The target is a stress-response A/B barrel domain-containing protein.

Target sequence: MFEHLVAFKFNKTLPQEKQQELLDTLYAFKGQIPGIVELTAGINETEETGNIHGFTIGLRVTFEDRDSLQRYGPHPAHQQFVKLLDGIVDQVIVIDYPFQ

Starting minibinder sequence: GRMRRLAEEIAELIPPEDREEILELAEEFADDDEMFDVFYFFKWAVENGEYEYALEYFRSAARKASPRDRRALLVLARALERLMQ

Co-folded model of the target and the binder:
């Protein structure tokens, strides 16, 4: 399997409606994009406040394999999500690794 | 614009009998941001040999689409089917 971890840092405090739009779009991926074993996303609620560094949304996508992750990038559902980030994203951290 | 340029690149990758219709769709959807992503995905799929992956997307999306979008998705699906023969 292949794990895809993403943390989002925005350039402003997002309205609740915008946060919910992003989360709903991410959760819809599992029914739209082949090769997703499991997907979770959420608002950062860590008590380790010194380690937030402004990252407020986390995403975890477990893919069946590396090929599924590679196909995910150009998939139209993913590209439409990327467009929702236009003008509001500051930084994105991505960690991809294989696991059993 | 960008859709026309993308469609011209696609036209070079597909059978001659599909080219005119693809170019006509590009004019119809010239300002459609979502359909641009669909055409780009088509190009990516052909370039990378991902015919079955993209064909399943086009067929599934066509079942849910408006009549206008459905026509475009089915034209793209037919072009992929011809490339697979």
């Amino acid at each position: 399997m292949f794990e895809h971890l993403v943390a989002f840092k925005f350039n402003k405090t997002l309205p609740q409606e915008k946060q919910q739009e992003l989360l709903d779009t991410l959760y819809a991926f599992k029914g739209q994009i082949p090769g997703i074993v499991e997907l979770t996303a959420g608002i950062n609620e860590t008590e380790e406040t010194g380690n937030i560094h402004g990252f407020t949304i986390g995403l975890r996508v477990t893919f069946e394999d590396r090929d599924s992750l590679q196909r995910y990038g150009p998939h139209p559902a993913h590209q439409q999500f990327v467009k929702l980030l236009d003008g509001i994203v500051d930084q994105v951290i991505v960690i991809d690794y294989p696991f059993q | 614009g960008r859709m026309r340029r993308l469609a011209e690149e696609i036209a070079e990758l597909i059978p001659p009998e599909d080219r005119e219709e693809i170019l006509e769709l590009a004019e119809e959807f010239a300002d459609d941001d979502e359909m641009f992503d669909v055409f780009y995905f088509f190009k990516w799929a052909v370039e990378n040999g991902e015919y079955e992956y993209a064909l399943e997307y086009f067929r599934s999306a066509a079942r849910k689409a408006s009549p206008r979008d459905r026509r475009a998705l089915l034209v793209l699906a037919r072009a992929l089917e011809r490339l697979m023969q």

Nothing here has been measured: all structures and outcomes come from a structure prediction model.

## Design 1: Phe41 and Glu50

The starting minibinder is the template, the best design so far, which each new design modifies and is judged against. Here it receives isoleucine in place of Phe41, which rests on the target's Pro74, His75 and Pro76, and arginine in place of Glu50, which forms a salt bridge with the target's Arg71.

The pair is computed to be strongly unfavorable, and no reliable complex emerges. Losing a flat ring against the prolines could be responsible, as could setting a positive charge beside Arg71.

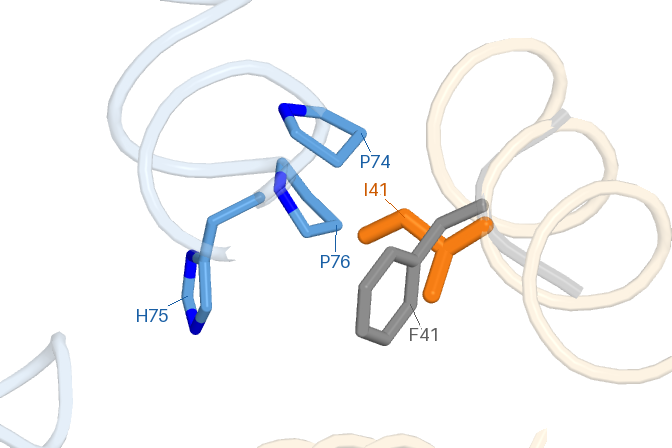
Isoleucine in place of Phe41, overlaid on the template pose near Pro74, His75 and Pro76, with the old side chain gray, the new one orange and target residues blue. These views use one predicted model apiece and draw its polar contacts as dashes; the discussion ignores those that don't recur across predictions.

## Design 2: Asp37, Phe41, Trp44 and Tyr57

This design puts threonine in place of Asp37, aspartate in place of Phe41, methionine in place of Trp44 and tryptophan in place of Tyr57. Asp37 meets the target's Gln79, Gln80 and Lys83, while the three rings together cover its Arg71 and Pro74 through Pro76.

The design comes out far behind in the prediction. Its placement is uncertain, plausibly because so much aromatic packing changes at once.

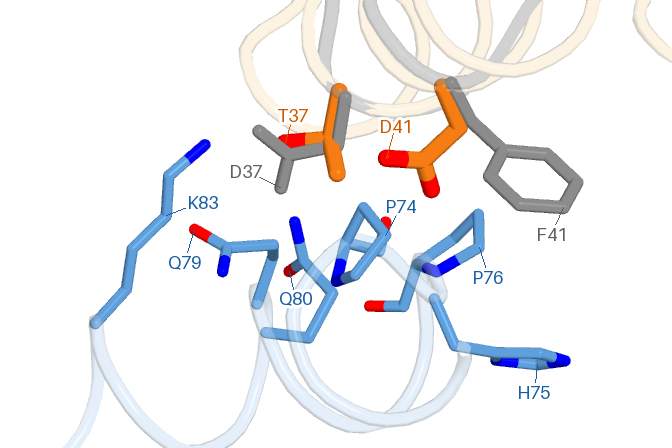
Threonine in place of Asp37 and aspartate in place of Phe41, overlaid on the template pose beside target Pro74 to Pro76, Gln79, Gln80 and Lys83.

## Design 3: Asp33 and Tyr57

The replacements are glutamate in place of Asp33, which makes a backbone hydrogen bond with the target's Lys83, and leucine in place of Tyr57, which lies against its His75 and Pro76.

A much weaker binder is expected. Glu33 keeps the hydrogen bond and adds a salt bridge, but Leu57 misses Pro76, and the binder's Tyr53 loses His75. The lost packing probably outweighs the added charge pair.

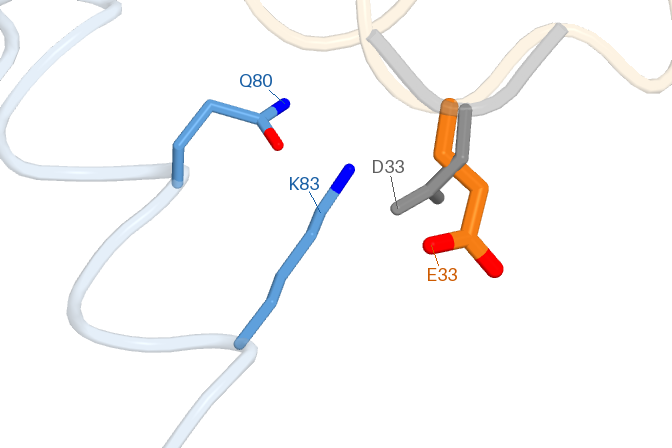
Glutamate in place of Asp33, with target Gln80 and Lys83.

## Design 4: Glu34 and Phe41

The binder takes asparagine in place of Glu34, which leans on the target's Gln80, and methionine in place of Phe41, the ring spanning Pro74 to Pro76.

In the prediction it falls far behind. Asn34 only grazes Gln80, Met41 retains just Pro76, and the binder's Tyr53 again leaves His75. A flexible chain seems a poor substitute for a broad ring here, though either replacement may contribute.

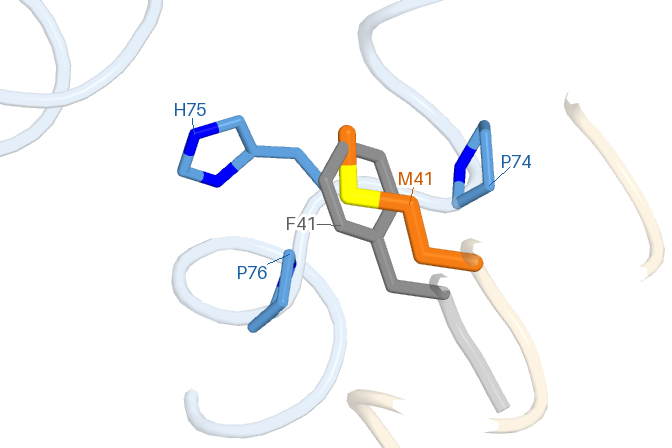
Methionine in place of Phe41, with target Pro74, His75 and Pro76.

## Design 5: Phe41 and Tyr53

Tyrosine in place of Phe41, over the same proline-rich stretch, is paired with aspartate in place of Tyr53, which touches the target's Pro34, Arg71 and His75.

The result is computed to be unfavorable. Tyr41 preserves the phenylalanine's contacts, whereas Asp53 keeps Pro34 and forms a salt bridge with Arg71 but gives up His75. This suggests that position 53 needs a ring more than a charge, although a cost from the hydroxyl at 41 cannot be excluded.

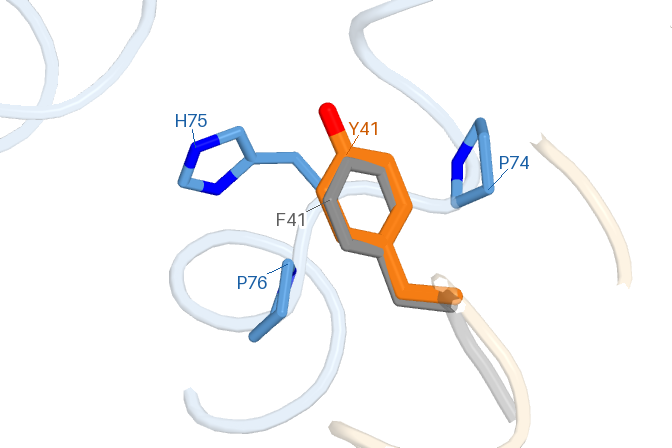
Tyrosine in place of Phe41, with target Pro74, His75 and Pro76.

## Design 6: Glu34, Asp37, Glu50 and Tyr53

Near the target's Gln80 and Lys83, the binder has arginine in place of Glu34 and serine in place of Asp37. Against its Arg71, there is methionine in place of Glu50 and leucine in place of Tyr53.

This combination is expected to bind far more weakly, and the model cannot place it with confidence. Stripping acidic groups from around two positive target residues is one likely cause, and losing the tyrosine ring is another.

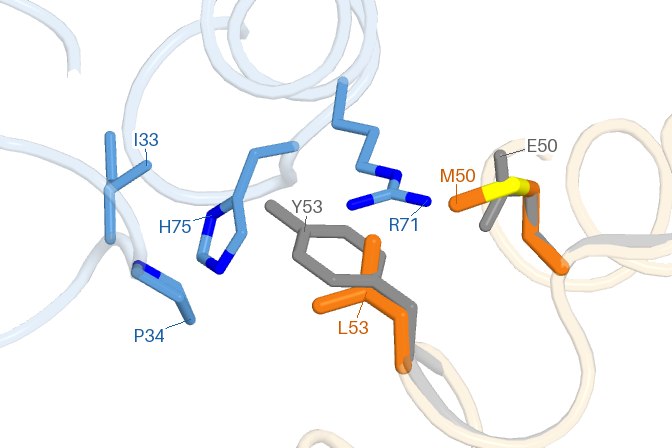
Leucine in place of Tyr53 and methionine in place of Glu50, overlaid on the template pose near target Ile33, Pro34, Arg71 and His75.

## Design 7: Asp33, Glu34, Asp37 and Phe41

The binder's third helix carries glutamate in place of Asp33, glutamine in place of Glu34, asparagine in place of Asp37 and glutamate in place of Phe41. The original acids face the target's Gln79, Gln80 and Lys83, and the ring covers Pro74 to Pro76.

The prediction puts this design far behind, without a dependable pose. Glu41 is a natural suspect, since a carboxylate is costly to bury against prolines, but its effect is not isolated.

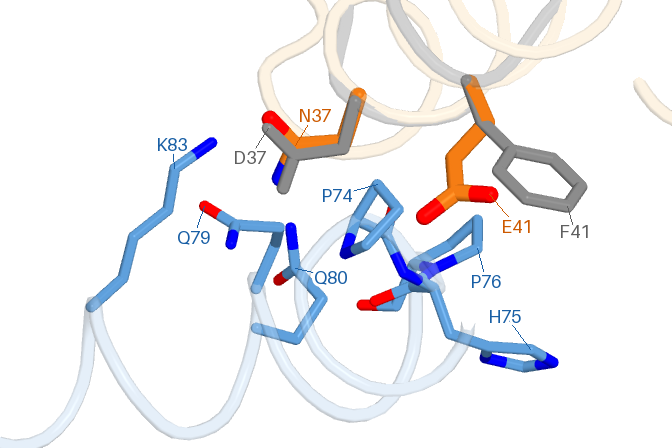
Asparagine in place of Asp37 and glutamate in place of Phe41, overlaid on the template pose beside target Pro74 to Pro76, Gln79, Gln80 and Lys83.

## Design 8: Phe36 and Asp37

Here the binder has tyrosine in place of Phe36, which has no lasting target contact, and isoleucine in place of Asp37, which touches Gln79, hydrogen bonds to Gln80 and pairs with Lys83.

The design comes out ahead in the prediction and becomes the template. Ile37 packs against Pro76, Gln79 and Gln80, plausibly extending the nonpolar patch around Phe41. The binder's Arg2 no longer sits near the like-charged Lys83, and Asp33 trades its backbone hydrogen bond for packing and a salt bridge with that lysine. Tyr36 stays off the target, though it may help indirectly.

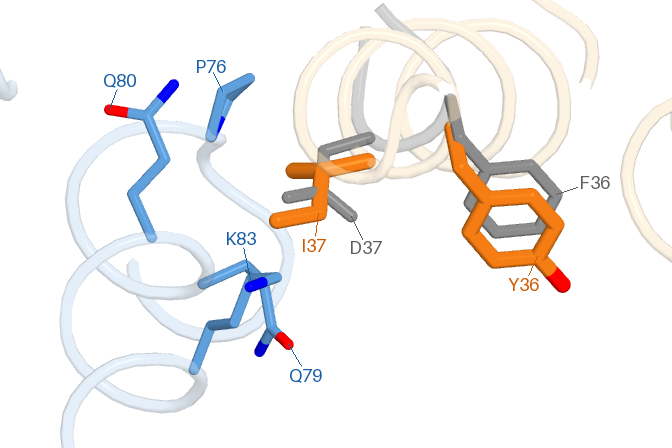
Isoleucine in place of Asp37 and tyrosine in place of Phe36, with target Pro76, Gln79, Gln80 and Lys83.

## Design 9: Glu50 and Tyr53

The new template receives tyrosine in place of Glu50 and valine in place of Tyr53. Both original residues touch the target's Arg71, and Tyr53 also reaches Pro34 and His75.

These replacements are computed to be highly unfavorable. No convincing complex forms, perhaps because Arg71 loses its acidic partner and valine is too short to span the surface that Tyr53 covers.

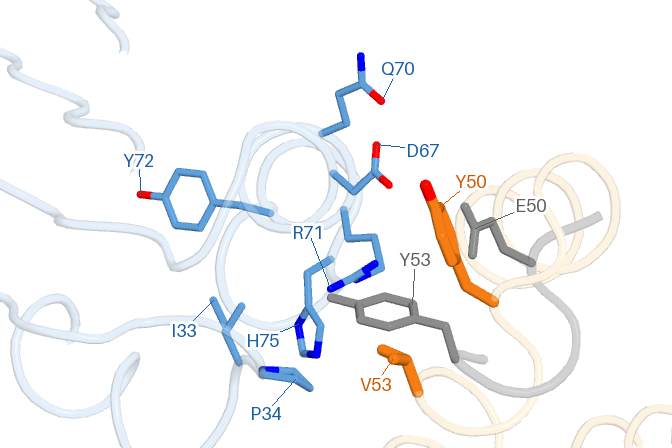
Valine in place of Tyr53 and tyrosine in place of Glu50, with target residues including Pro34, Arg71 and His75.

## Design 10: Pro15 and Asn48

This design has serine in place of Pro15, in a binder loop, and lysine in place of Asn48, in the third helix. Neither original residue consistently touches the target.

It comes out about level in the prediction, and the template is unchanged. The new residues also stay clear of the target, which fits the neutral result.

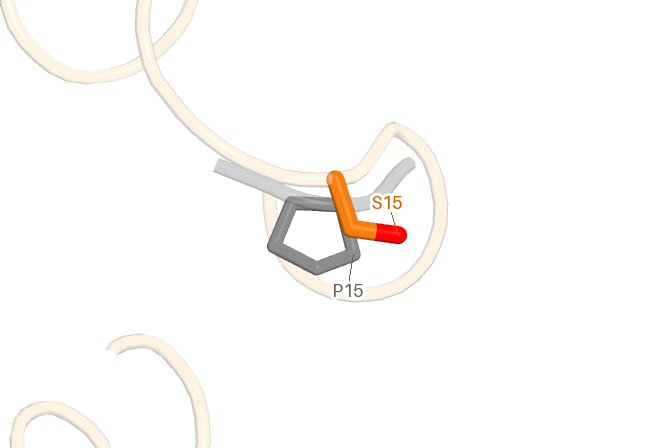
Serine in place of Pro15, with no target residue near enough to be drawn.

## Design 11: Asp33, Glu34, Ile37 and Trp44

The replacements are proline in place of Asp33, alanine in place of Glu34, arginine in place of Ile37 and tyrosine in place of Trp44. In the template, Asp33 pairs with the target's Lys83, Glu34 now lacks a stable contact, Ile37 rests on Pro76, Gln79 and Gln80, and Trp44 lies on Arg71 and Pro74.

Far weaker binding is expected, and the pose is unresolved. Proline may disturb the helix, while arginine brings a positive charge toward Lys83.

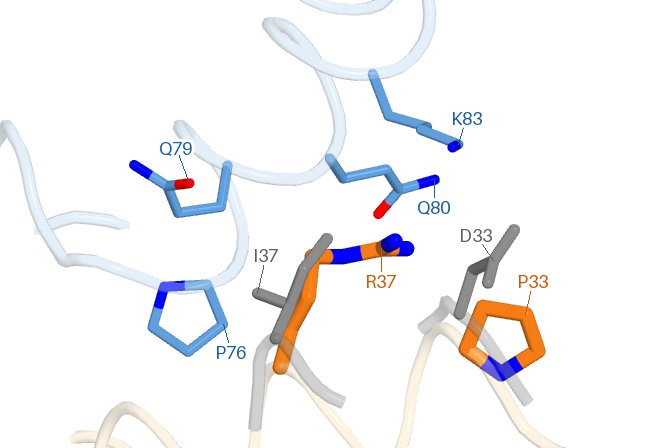
Arginine in place of Ile37 and proline in place of Asp33, with target Pro76, Gln79, Gln80 and Lys83.

## Design 12: Ile37 and Tyr57

Leucine in place of Ile37 accompanies glutamate in place of Tyr57. Both outgoing side chains touch the target's Pro76, one alongside Gln79 and Gln80, the other alongside His75.

The pair is computed to be very unfavorable. Leu37 keeps only the glutamines, Glu57 touches the target's Pro34 and hydrogen bonds to His75, and the binder's Tyr53 loses His75. Neither new residue reaches Pro76, and uncovering that proline is a likely cost.

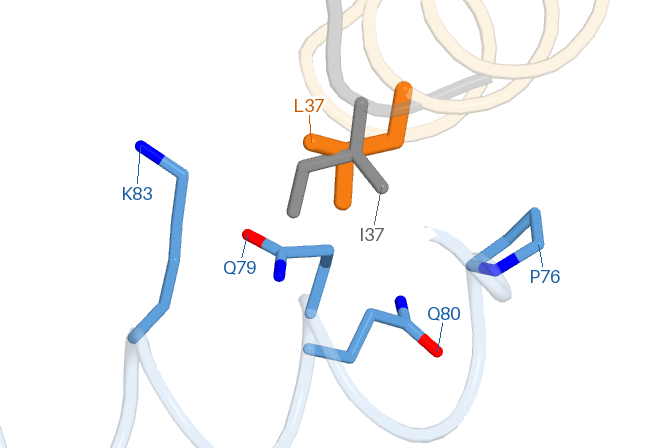
Leucine in place of Ile37, with target Pro76, Gln79, Gln80 and Lys83.

## Design 13: Asp33 and Phe41

The binder takes asparagine in place of Asp33, the partner of the target's Lys83, and isoleucine in place of Phe41, over Pro74 to Pro76.

It lands far behind in the prediction, with no trustworthy pose. Isoleucine at 41 is shared with design 1, suggesting that hydrophobicity alone is insufficient there, though the lost charge at 33 may also matter.

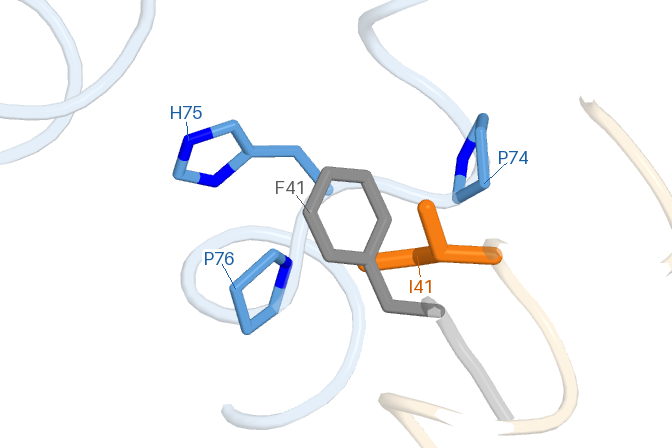
Isoleucine in place of Phe41, with target Pro74, His75 and Pro76.

## Design 14: Leu23, Asp33, Trp44 and Ala79

Away from the interface, the binder has glutamate in place of Leu23 and leucine in place of Ala79. It also has glutamate in place of Asp33, against the target's Lys83, and phenylalanine in place of Trp44, against Arg71 and Pro74.

The design is expected to be a much weaker binder. Glu33 keeps the salt bridge without the packing, and Phe44 keeps both partners, but Ile37 loses Gln80 and Tyr57 loses His75. These modest shifts do not clearly explain so large a drop.

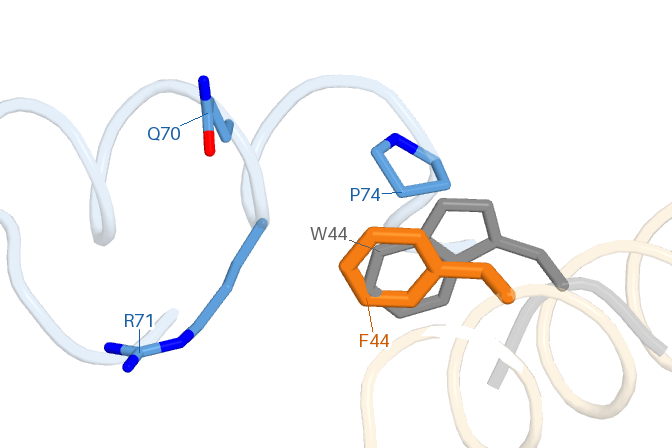
Phenylalanine in place of Trp44, with target Gln70, Arg71 and Pro74.

## Design 15: Glu34, Tyr36, Ile37 and Glu50

Phenylalanine in place of Tyr36 and aspartate in place of Ile37 restore two starting residues, joined by tyrosine in place of Glu34 and methionine in place of Glu50. Of the outgoing residues, only Ile37 (on Pro76, Gln79 and Gln80) and Glu50 (on Arg71) hold the target.

The set is computed to be strongly unfavorable. The model finds no secure arrangement, possibly because nonpolar packing and a salt bridge are surrendered together.

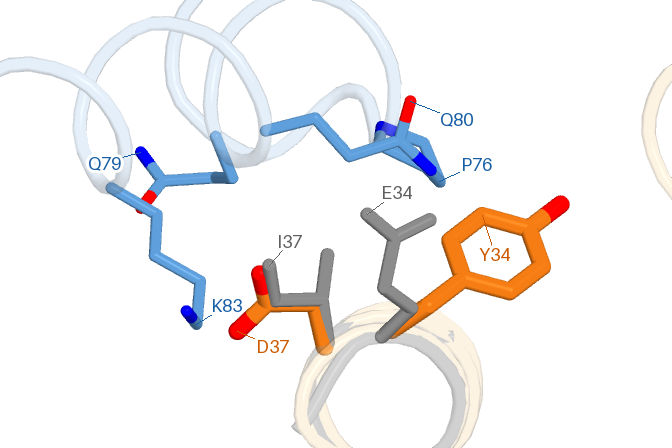
Aspartate in place of Ile37 and tyrosine in place of Glu34, overlaid on the template pose near target Pro76, Gln79, Gln80 and Lys83.

## Design 16: Ala11, Pro15, Tyr36 and Ile37

This binder carries valine in place of Ala11, aspartate in place of Pro15, phenylalanine in place of Tyr36 and valine in place of Ile37. Only Ile37 has steady target contacts, with Pro76, Gln79 and Gln80.

The design comes out behind in the prediction. Val37, one carbon smaller, keeps Pro76 and Gln79 but misses Gln80, and the binder's Arg2 returns to the vicinity of Lys83. Reduced packing and renewed repulsion could both contribute.

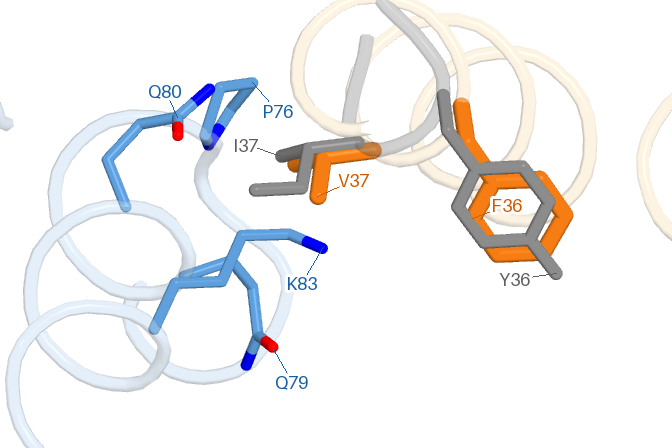
Valine in place of Ile37 and phenylalanine in place of Tyr36, with target Pro76, Gln79, Gln80 and Lys83.

## Design 17: Phe41 and Tyr57

Valine in place of Phe41 is combined with phenylalanine in place of Tyr57. Both original rings contact the target's His75 and Pro76, and Phe41 also covers Pro74.

A far weaker binder is expected, with no well-defined placement. Position 57 loses only a hydroxyl, so shrinking the side chain at 41 seems the likelier cause.

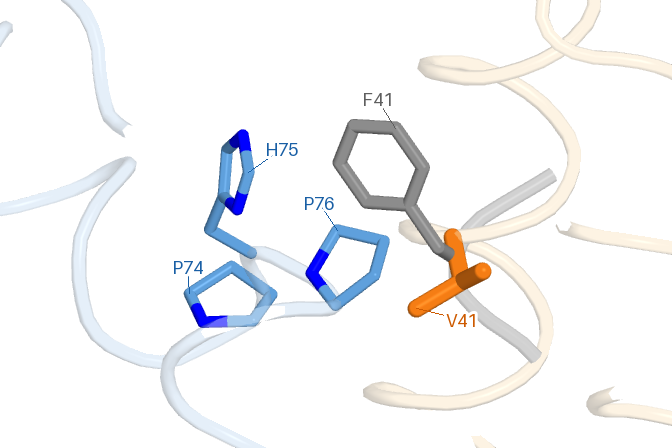
Valine in place of Phe41, with target Pro74, His75 and Pro76.

## Design 18: Ala11, Pro15, Glu34 and Glu56

The binder receives valine in place of Ala11, serine in place of Pro15, aspartate in place of Glu34 and aspartate in place of Glu56. None of the outgoing residues has a persistent target contact in the template.

The combination is computed to be favorable and becomes the template. Asp34 forms a salt bridge with the target's Lys83, while the other three remain off the target. The shorter acid may present its charge more suitably, although indirect help from the other replacements cannot be ruled out.

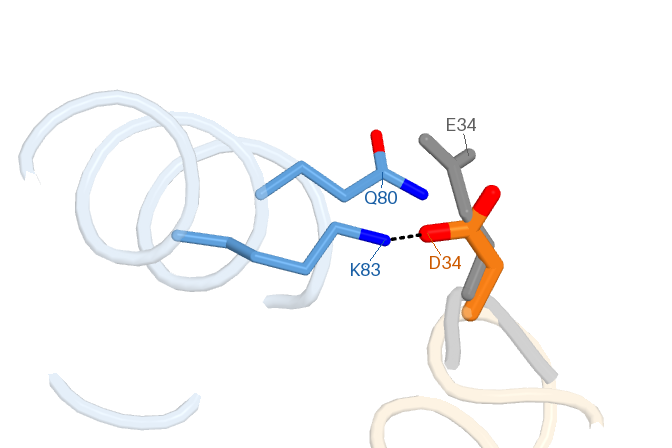
Aspartate in place of Glu34, with target Gln80 and Lys83.

## What the predictions favor

Design 18 is the best overall, with a confidently modelled interface, and is expected to bind far more strongly than the starting minibinder. It carries Tyr36 and Ile37 from design 8, together with Val11, Ser15, Asp34 and Asp56.

Final sequence: GRMRRLAEEIVELISPEDREEILELAEEFADDDDMYIVFYFFKWAVENGEYEYALDYFRSAARKASPRDRRALLVLARALERLMQ

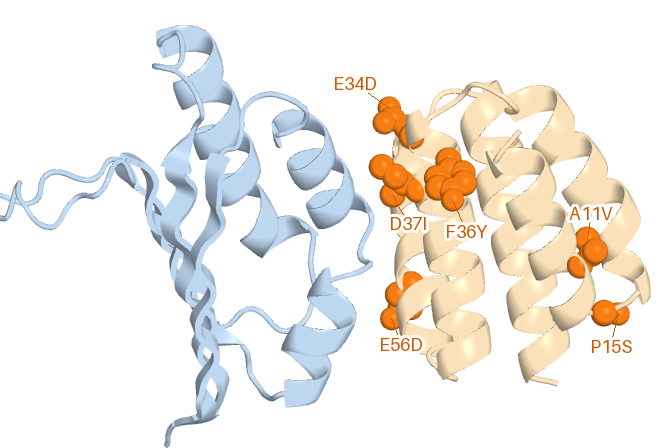
The final complex, with the target pale blue, the binder pale orange and side chains that differ from the start as orange spheres.

The predictions favor broad aromatic packing flanked by acids. On the binder, Phe41 covers the target's Pro74, His75 and Pro76; Trp44 lies on Arg71 and Pro74; Tyr53 spans Pro34, Arg71 and His75; and Tyr57 meets His75 and Pro76. Position 37 appears to suit a nonpolar side chain, with isoleucine reaching Pro76, Gln79 and Gln80 where leucine and valine each miss a partner. At either edge, Glu50 pairs with the target's Arg71 and Asp34 with its Lys83.

Because replacements always come in groups, individual preferences remain inferences. The predictions argue against exchanging these rings for aliphatic or charged residues, even to gain a polar contact, and against uncovering Pro76, removing the acid at 50 or bringing positive charge near Arg71 or Lys83.